The binder covered a broad patch on a DUF302 domain-containing protein from Hyphomicrobiales: a largely hydrophobic sheet, its exposed edge strand and the neighboring helices, with charged side chains around the rim. Two helices of the 75-residue minibinder lay across this surface, while a short strand paired with the sheet's edge.

Target sequence: MRKTIGALRGEGFGIITEIDVKKTLKEKLGVEFRNYRILGACNPKLAYEALQLEGKIGTMLPCNVVVNEIAQGRTEVAAIDPVASMQAIDNPQLKQSAERVRTLLQNVIESLKG

Starting binder: DNHGKAGPRSEKERKAFIADLEKLISLVRKLMKKLAKKGEEDADYIRLFRALRKILRMVKNGPPDNVYRLEPDLN

This is the structural model for those sequences.
């Protein structure tokens, strides 16, 4: 978990939101659940640029990163490709911004390997 | 050599992510209904549900290679 946040910050992402699913289910309902966290990561400069190009992009921001314990001792980090998500929005300048975000997310994922 | 290369993962792995996400959404929906009956529904729980549905929508409506996945180290 801390490695994921550190890697995101290293690539210029701030953590806007964090949802600790296990904690939320335990506190609200007394239900046990596996370690599962949802991070909303945002590069503020790129987010500002994207919002100026297309107001609808707000429904896709921030970038979602899921940290999920899929088995005991195994945790998966999954990020959604922003370029693929932007295909529904026909805006070439926004595609450029999405490609920059994709590259940064790929760097995050690579840094988590070691 | 790496586990979980940067970039697209197999369609099988994407489907597993979607299936797992759908199960979590179903659990959260059930629990939201129980809270609503008790009048205990709050913003944090609604936010969790909406975040999960947003993620599911983005993954399902995108191309099959739209989830970057890295298998964490076995520690």
């Amino acid at each position: 978990m801390r490695k994921t946040i550190g890697a995101l910050r290293g690539e210029g992402f701030g953590i806007i939101t964090e949802i600790d699913v296990k904690k939320t289910l335990k506190e609200k309902l007394g239900v046990e659940f596996r370690n599962y966290r949802i991070l909303g990561a945002c590069n503020p400069k790129l987010a500002y640029e994207a919002l100026q190009l297309e107001g609808k992009i707000g429904t896709m921001l921030p970038c979602n990163v899921v940290v999920n314990e899929i088995a005991q001792g195994r945790t998966e980090v999954a990020a959604i490709d922003p370029v693929a998500s932007m295909q529904a929005i026909d805006n070439p300048q926004l595609k450029q911004s999405a490609e920059r975000v994709r590259t940064l997310l790929q760097n995050v994922i690579e840094s988590l390997k070691g | 050599d790496n586990h979980g290369k940067a970039g697209p993962r197999s369609e099988k792995e994407r489907k597993a992510f979607i299936a797992d996400l759908e199960k979590l959404i179903s659990l959260v929906r059930k629990l939201m209904k129980k809270l609503a009956k008790k009048g205990e529904e709050d913003a944090d729980y609604i936010r969790l549900f909406r975040a999960l549905r947003k993620i599911l929508r983005m993954v399902k409506n995108g191309p099959p290679d739209n989830v970057y996945r890295l298998e964490p180290d076995l520690n």

All structures and binding outcomes here were predicted from modeled interfaces, and none was measured. Each mutant was compared with the parent, meaning the best design up to that point. Swaps were always in the binder.

## D20→Y

D20, on the binder's first helix, formed a salt bridge with target R34. In the D20→Y mutant, predicted binding was weaker than in the parent. No reliable pose emerged, so the tyrosine's contacts were unknown, but losing the charge pair was a plausible cause.

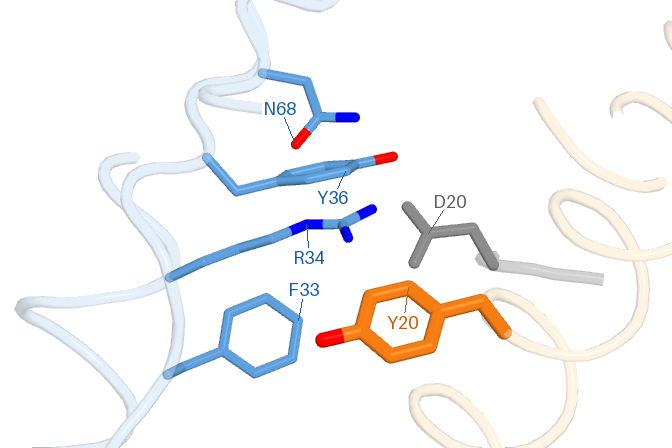
D20→Y with the old side chain in gray, the new one in orange, and target F33, R34, Y36 and N68 in blue. In every panel, a dashed line is a polar contact in that particular model; the description keeps to bonds found in a majority of the models.

## L24→V

One turn along, L24 nestled against target V21, F33 and Y36. Swapping it for valine left the modeled complex about as stable as before. The shorter side chain kept the aromatic contacts but no longer reached V21. Binder L27 picked up target L25, perhaps compensating.

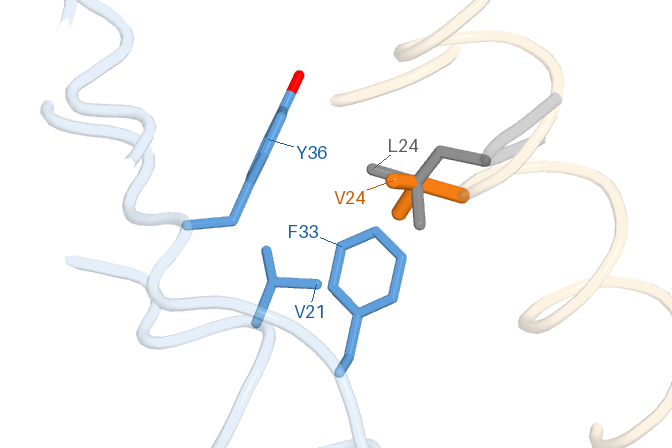
L24→V beside target V21, F33 and Y36.

## L35→F

Binder L35, late in the first helix, rested on target L29. The change to phenylalanine was roughly neutral for predicted binding. The ring found no lasting partner, and binder Y45 also lost touch with L29, suggesting that these contacts were dispensable.

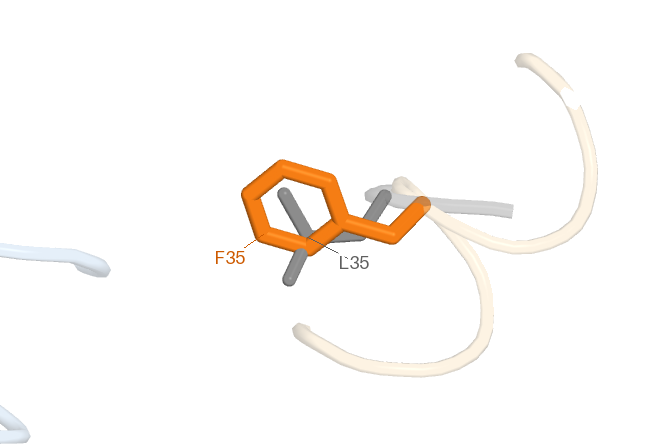
L35→F with the old binder overlaid on the new pose and no target residue near enough to draw.

## R47→Y + V67→F + E71→Y

R47 on the second helix grazed target I19, V67 on the strand brushed target A78 and A79, and loop residue E71 formed a salt bridge with target R74. Together the swaps had little influence on computed binding. Y47 settled against target T17 and I19, and F67 against A78, while Y71 held no steady contact. Added packing may have offset the lost bridge.

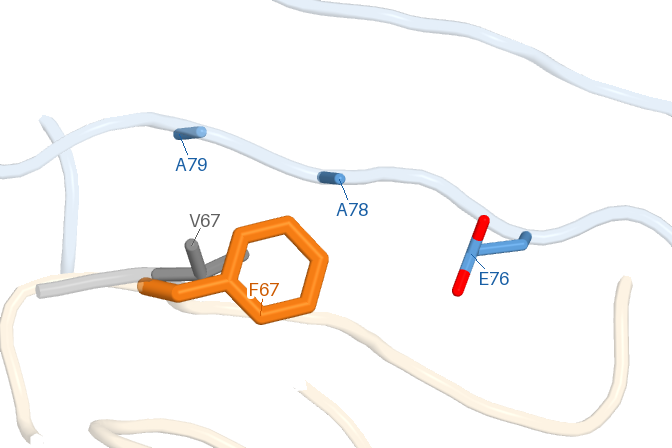
V67→F beside target E76, A78 and A79.

## R9→M

R9, in the loop before the first helix, had no consistent contact with the target. Introducing methionine brought a large improvement in predicted binding, and this mutant became the parent. M9 lay against target E76, and binder D65 gained a salt bridge with target R102. A flexible, uncharged side chain may have fitted this rim better, though the contacts hardly explained so large a gain.

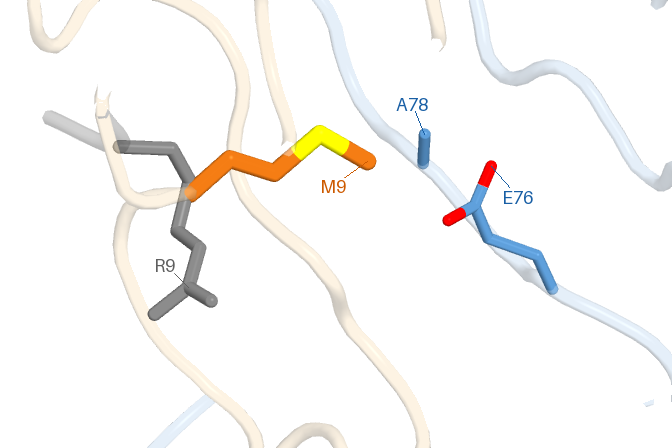
R9→M near target E76 and A78.

## L70→V

On the binder's strand, L70 shared backbone hydrogen bonding with target V77 and touched target T4, V77, A79 and I109. With valine there, the modeled association was stronger, making this the new parent. V70 kept the backbone pairing and faced I109, L112 and K113 on the target's helix. Valine's preference for strands may have helped. Binder A6 gained contacts with that helix too, while M9 left target E76.

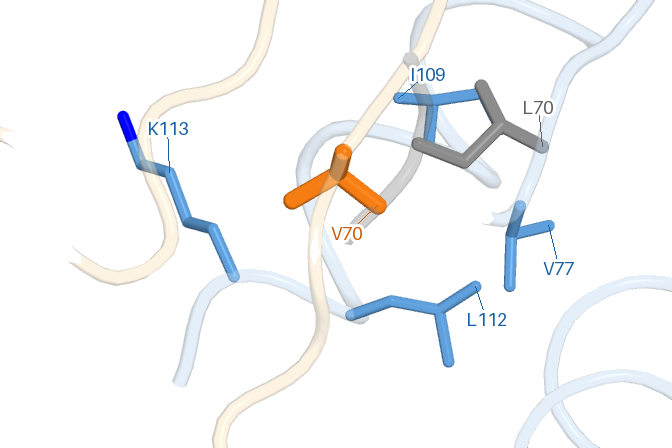
L70→V with target V77, I109, L112 and K113, the old binder overlaid on the new pose.

## R47→W

In this parent, R47 leaned on target I19. Tryptophan was predicted to destabilize the complex. Its ring only skimmed target T17 and I19, and binder Y45 lost both its hydrogen bond to the backbone of target T24 and its contact with L25. The bulk may have disturbed nearby packing while adding little.

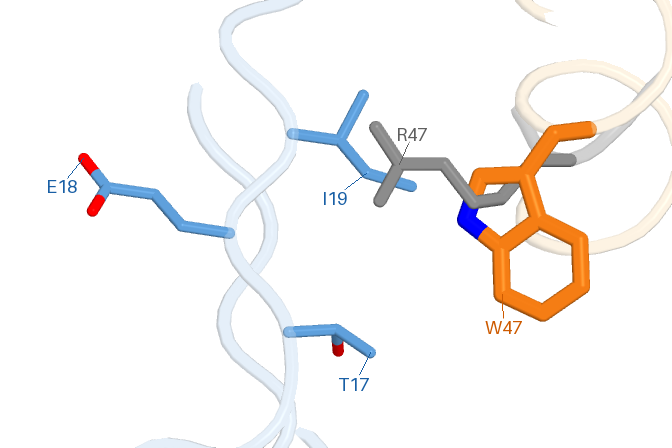
R47→W beside target T17, E18 and I19.

## D20→K + N66→L

D20 paired with target R34, while loop residue N66 bonded backbone to backbone with target D81. The double change badly hurt predicted binding, and the mutant could not be placed with confidence. Lysine facing arginine would turn attraction into repulsion, and leucine might have reshaped the loop entering the strand, but their effects could not be separated.

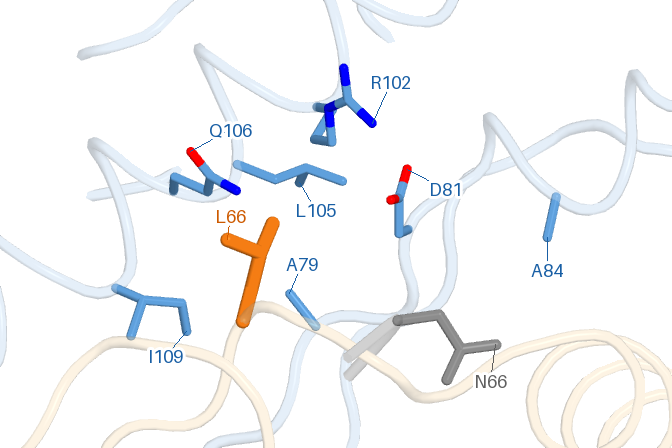
N66→L overlaid on the earlier design's pose, with target A79, D81, A84, R102, L105, Q106 and I109.

## L74→D

L74, in the binder's tail, had no regular partner on the target. Aspartate there had an essentially neutral influence on modeled binding, and the parent stayed. D74 also made no lasting contact, which probably explained the tolerance, although several contacts shifted elsewhere.

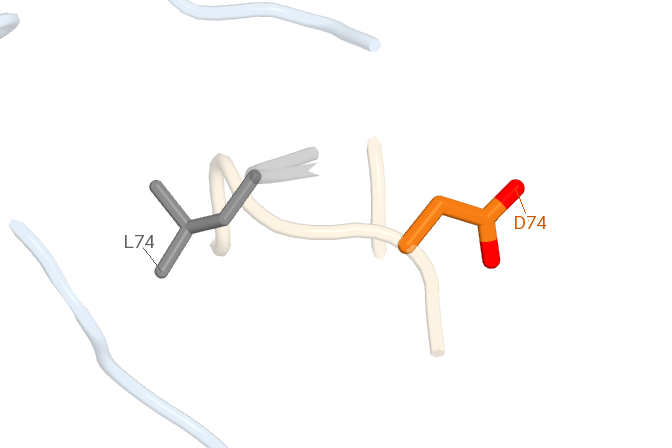
L74→D with the old binder overlaid on the new pose and no target residue within drawing range.

## P63→V

P63, in the loop after the second helix, lightly touched target A84. Putting in valine produced a decline in predicted binding. V63 only brushed target A84 and Q87, while binder Y68 traded its contacts with target E110 for a hydrogen bond to Q106. Proline's rigidity may have helped position the strand.

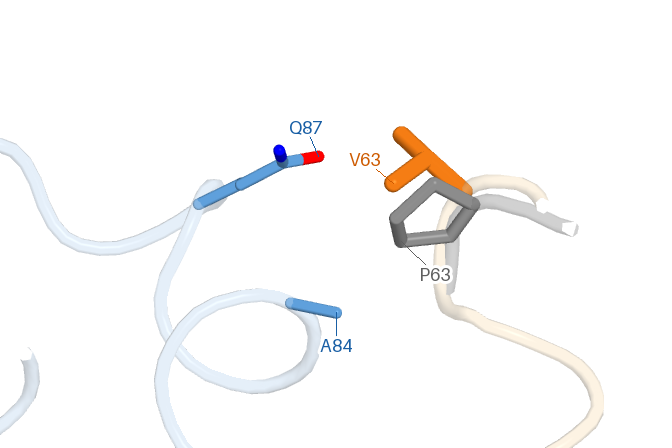
P63→V near target A84 and Q87.

## L31→E + Y45→L + L74→D

L31 on the first helix touched target L29 and V31. Y45 on the second lay against target T24, L25 and K28 and hydrogen-bonded to T24's backbone, while L74 had no steady partner. The triple mutant was predicted to bind more strongly, and all three swaps were carried forward.

E31 retained target L29, L45 met K28 and L29, and binder D44 gained a salt bridge with K28. Since L74→D alone had been neutral, the helix swaps were the likelier contributors, perhaps by improving the fit around that lysine. Neither was tested alone.

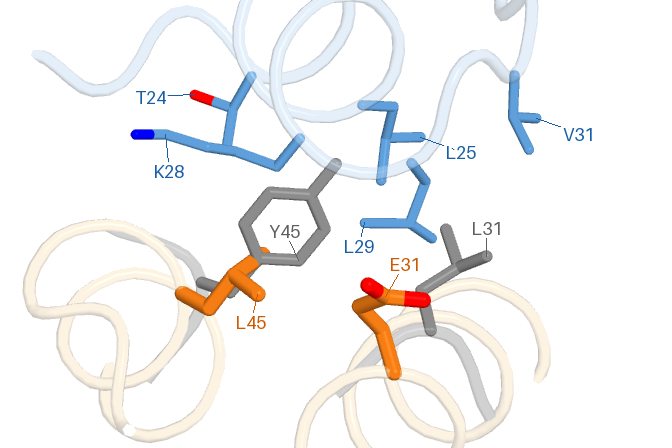
Y45→L and L31→E with target T24, L25, K28, L29 and V31.

## L27→Y + L48→F + V67→Y

L27 on the first helix grazed target L29, L48 on the second sat against target I19 and T24, and V67 skimmed target A78, A79 and I80. The three aromatics greatly destabilized the modeled complex.

Each ring found packing on the target: Y27 with L25 and V31, F48 with I19, V21, T24 and L25, and Y67 with A78, A79 and I80. However, binder L45, L52 and M58 lost target L29, I38 and S85, respectively. The combined bulk may have propped the second helix away from the surface.

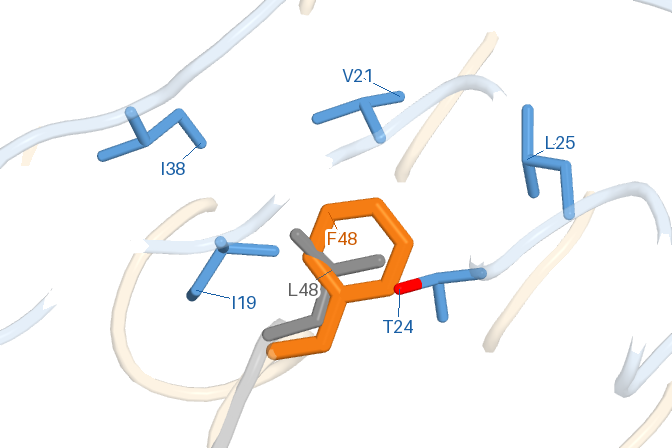
L48→F among target I19, V21, T24, L25 and I38.

## D1→S + R47→P

D1, at the binder's tip, had no stable target contact, and R47 now only just reached target I19. The paired change helped predicted binding and gave the next parent. S1 remained unengaged and P47 still only grazed I19, so the contacts did not explain the gain or single out either swap.

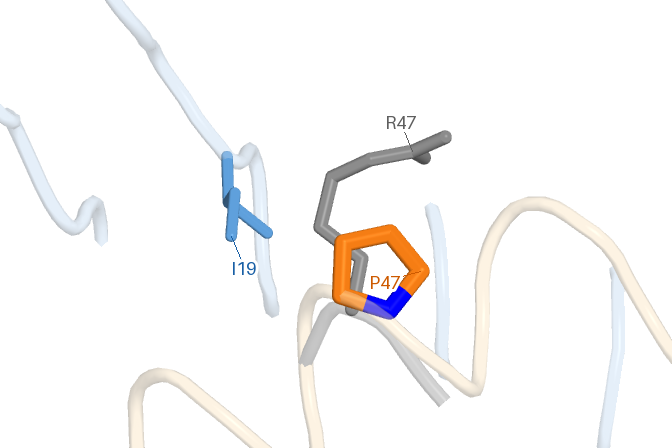
R47→P beside target I19.

## P72→E

P72, just beyond the binder's strand, rested on target V77 and L112. Glutamate there had little effect on computed binding. Unlike proline, it has a backbone NH, and it paired with the backbone of target T75. That gain may have been canceled by losing proline's packing and the salt bridge from binder R69 to target E76.

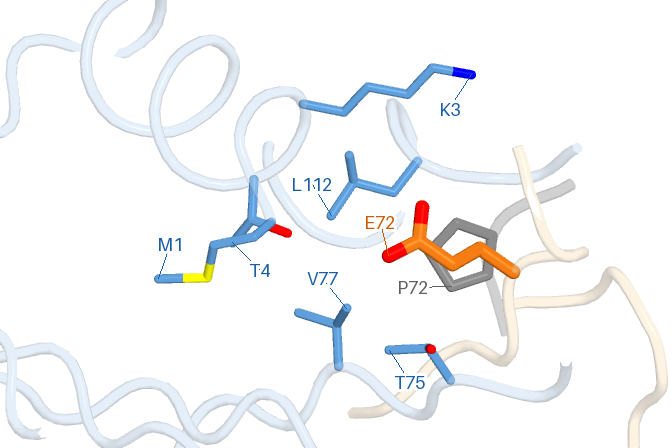
P72→E with target M1, K3, T4, T75, V77 and L112.

## E71→D + P72→E

The parent's E71 bridged to target R74, while P72 touched target V77 and L112. Introducing both swaps gave no clear shift in predicted binding. D71 kept the bridge but sat near the like charge of target E76, and E72 bonded to target T75's backbone and touched V77. Repulsion may have balanced the added bonding.

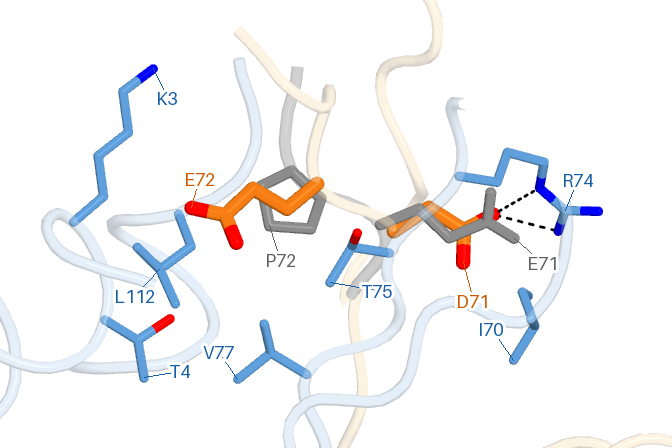
P72→E and E71→D with target K3, T4, I70, R74, T75, V77 and L112.

## H3→K + P72→I

H3, in the opening loop, had no lasting target contact, whereas P72 lay on target V77 and L112. The modeled association was about as strong in this mutant as in the parent. K3 stayed unengaged. I72 kept proline's partners and added packing and backbone bonding with target T75, but binder R69 again lost its bridge to target E76, possibly an even trade.

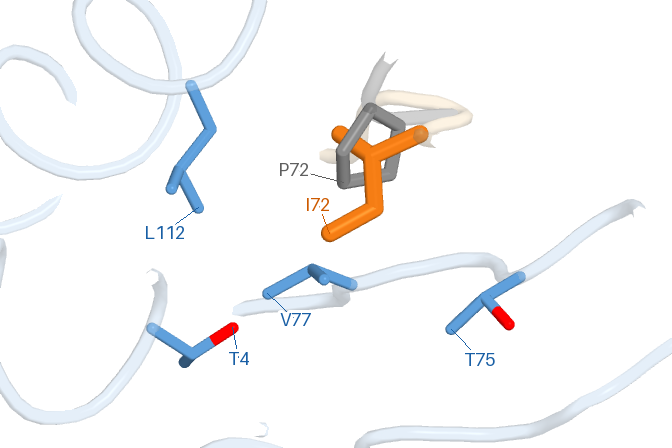
P72→I with target T4, T75, V77 and L112.

## E31→Y + V70→A

E31 touched target L29, and V70 contacted target I109 and K113 while pairing with V77. The swaps left the complex's predicted stability largely unchanged. Y31 still met L29, and A70 kept the backbone bond while touching target I109 and L112. Preserving these contacts may have sufficed, although opposing effects could have canceled.

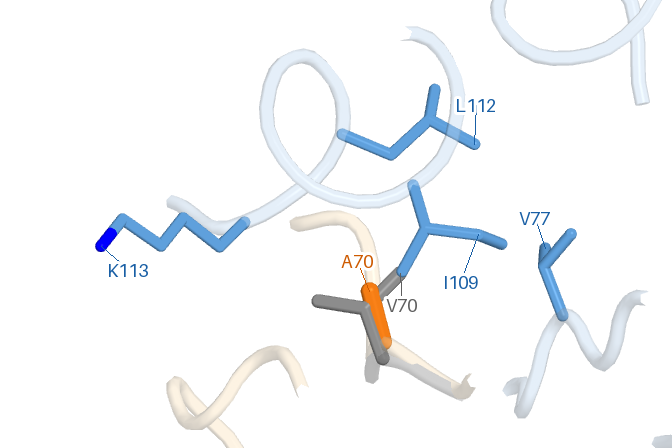
V70→A with target V77, I109, L112 and K113.

## L52→V

L52 on the second helix pressed against I38 in the target's sheet. Shortening it to valine was about neutral for modeled binding. V52 scarcely reached I38, but binder F17 and V67 gained contact with target I80, which may have made up the difference.

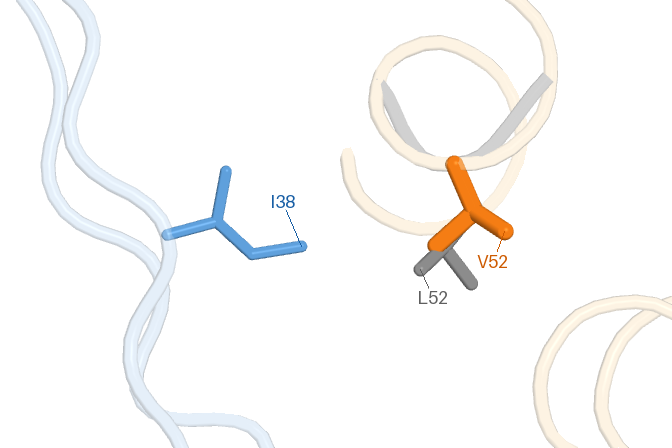
L52→V beside target I38.

## E71→N

E71 formed its salt bridge with target R74 at the rim. Asparagine there had no appreciable influence on predicted binding. N71 hydrogen-bonded to R74 and to the backbone of target T75, while binder R69 lost its bridge to target E76. Neutral polar contacts apparently could stand in for the charge pair.

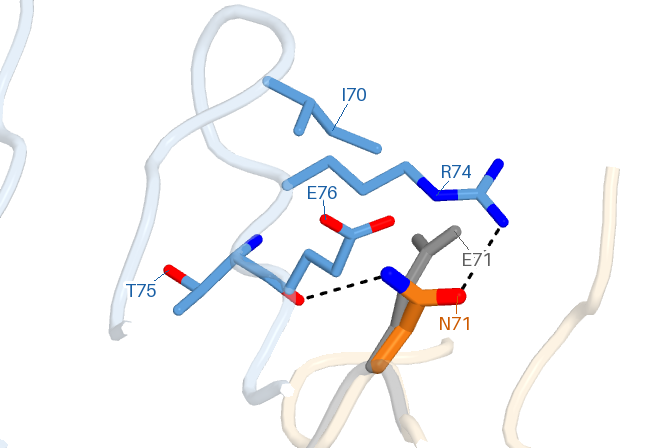
E71→N with target I70, R74, T75 and E76.

## The resulting binder

The best design carried D1→S + R9→M + L31→E + Y45→L + R47→P + L70→V + L74→D. Its predicted binding was far better than the starting binder's, and its interface was modeled with confidence.

Final sequence: SNHGKAGPMSEKERKAFIADLEKLISLVRKEMKKLAKKGEEDADLIPLFRALRKILRMVKNGPPDNVYRVEPDDN

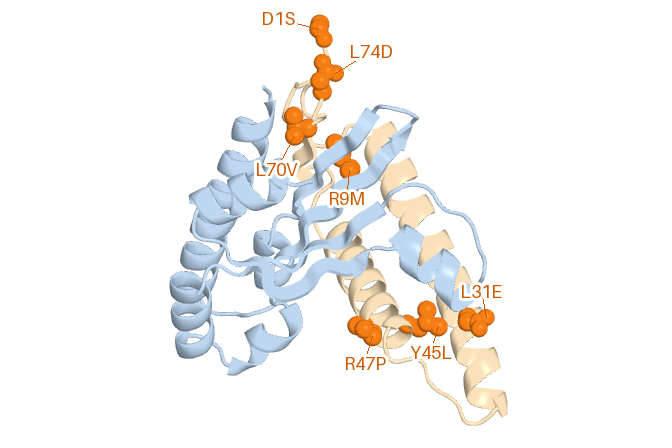
The whole final complex, with the target in pale blue, the binder in pale orange and side chains that differ from the start as orange spheres.

## What this target wanted

The predictions favored a hydrophobic helical face of moderate bulk. Binder F17, L24, L45, L48, L52, I55, M58 and V59 covered the target's sheet and adjoining helix. Valine was tolerated at 24 or 52, whereas aromatics placed together at 27, 48 and 67 were strongly disfavored despite their added contacts.

Along the sheet's edge, binder N66, Y68 and V70 paired with the backbones of target D81, A79 and V77. The models preferred valine to leucine at binder position 70, proline to valine at 63, and, by a wide margin, methionine to arginine at 9. Positions 71, 72 and 74 accepted varied chemistry.

At the rim, the favored design set acids opposite the target's bases, with binder D20 facing R34, and D42 and D44 facing K28. The predictions argued for keeping aspartate at 20, since both mutants that replaced it fared worse, and for avoiding tryptophan at 47.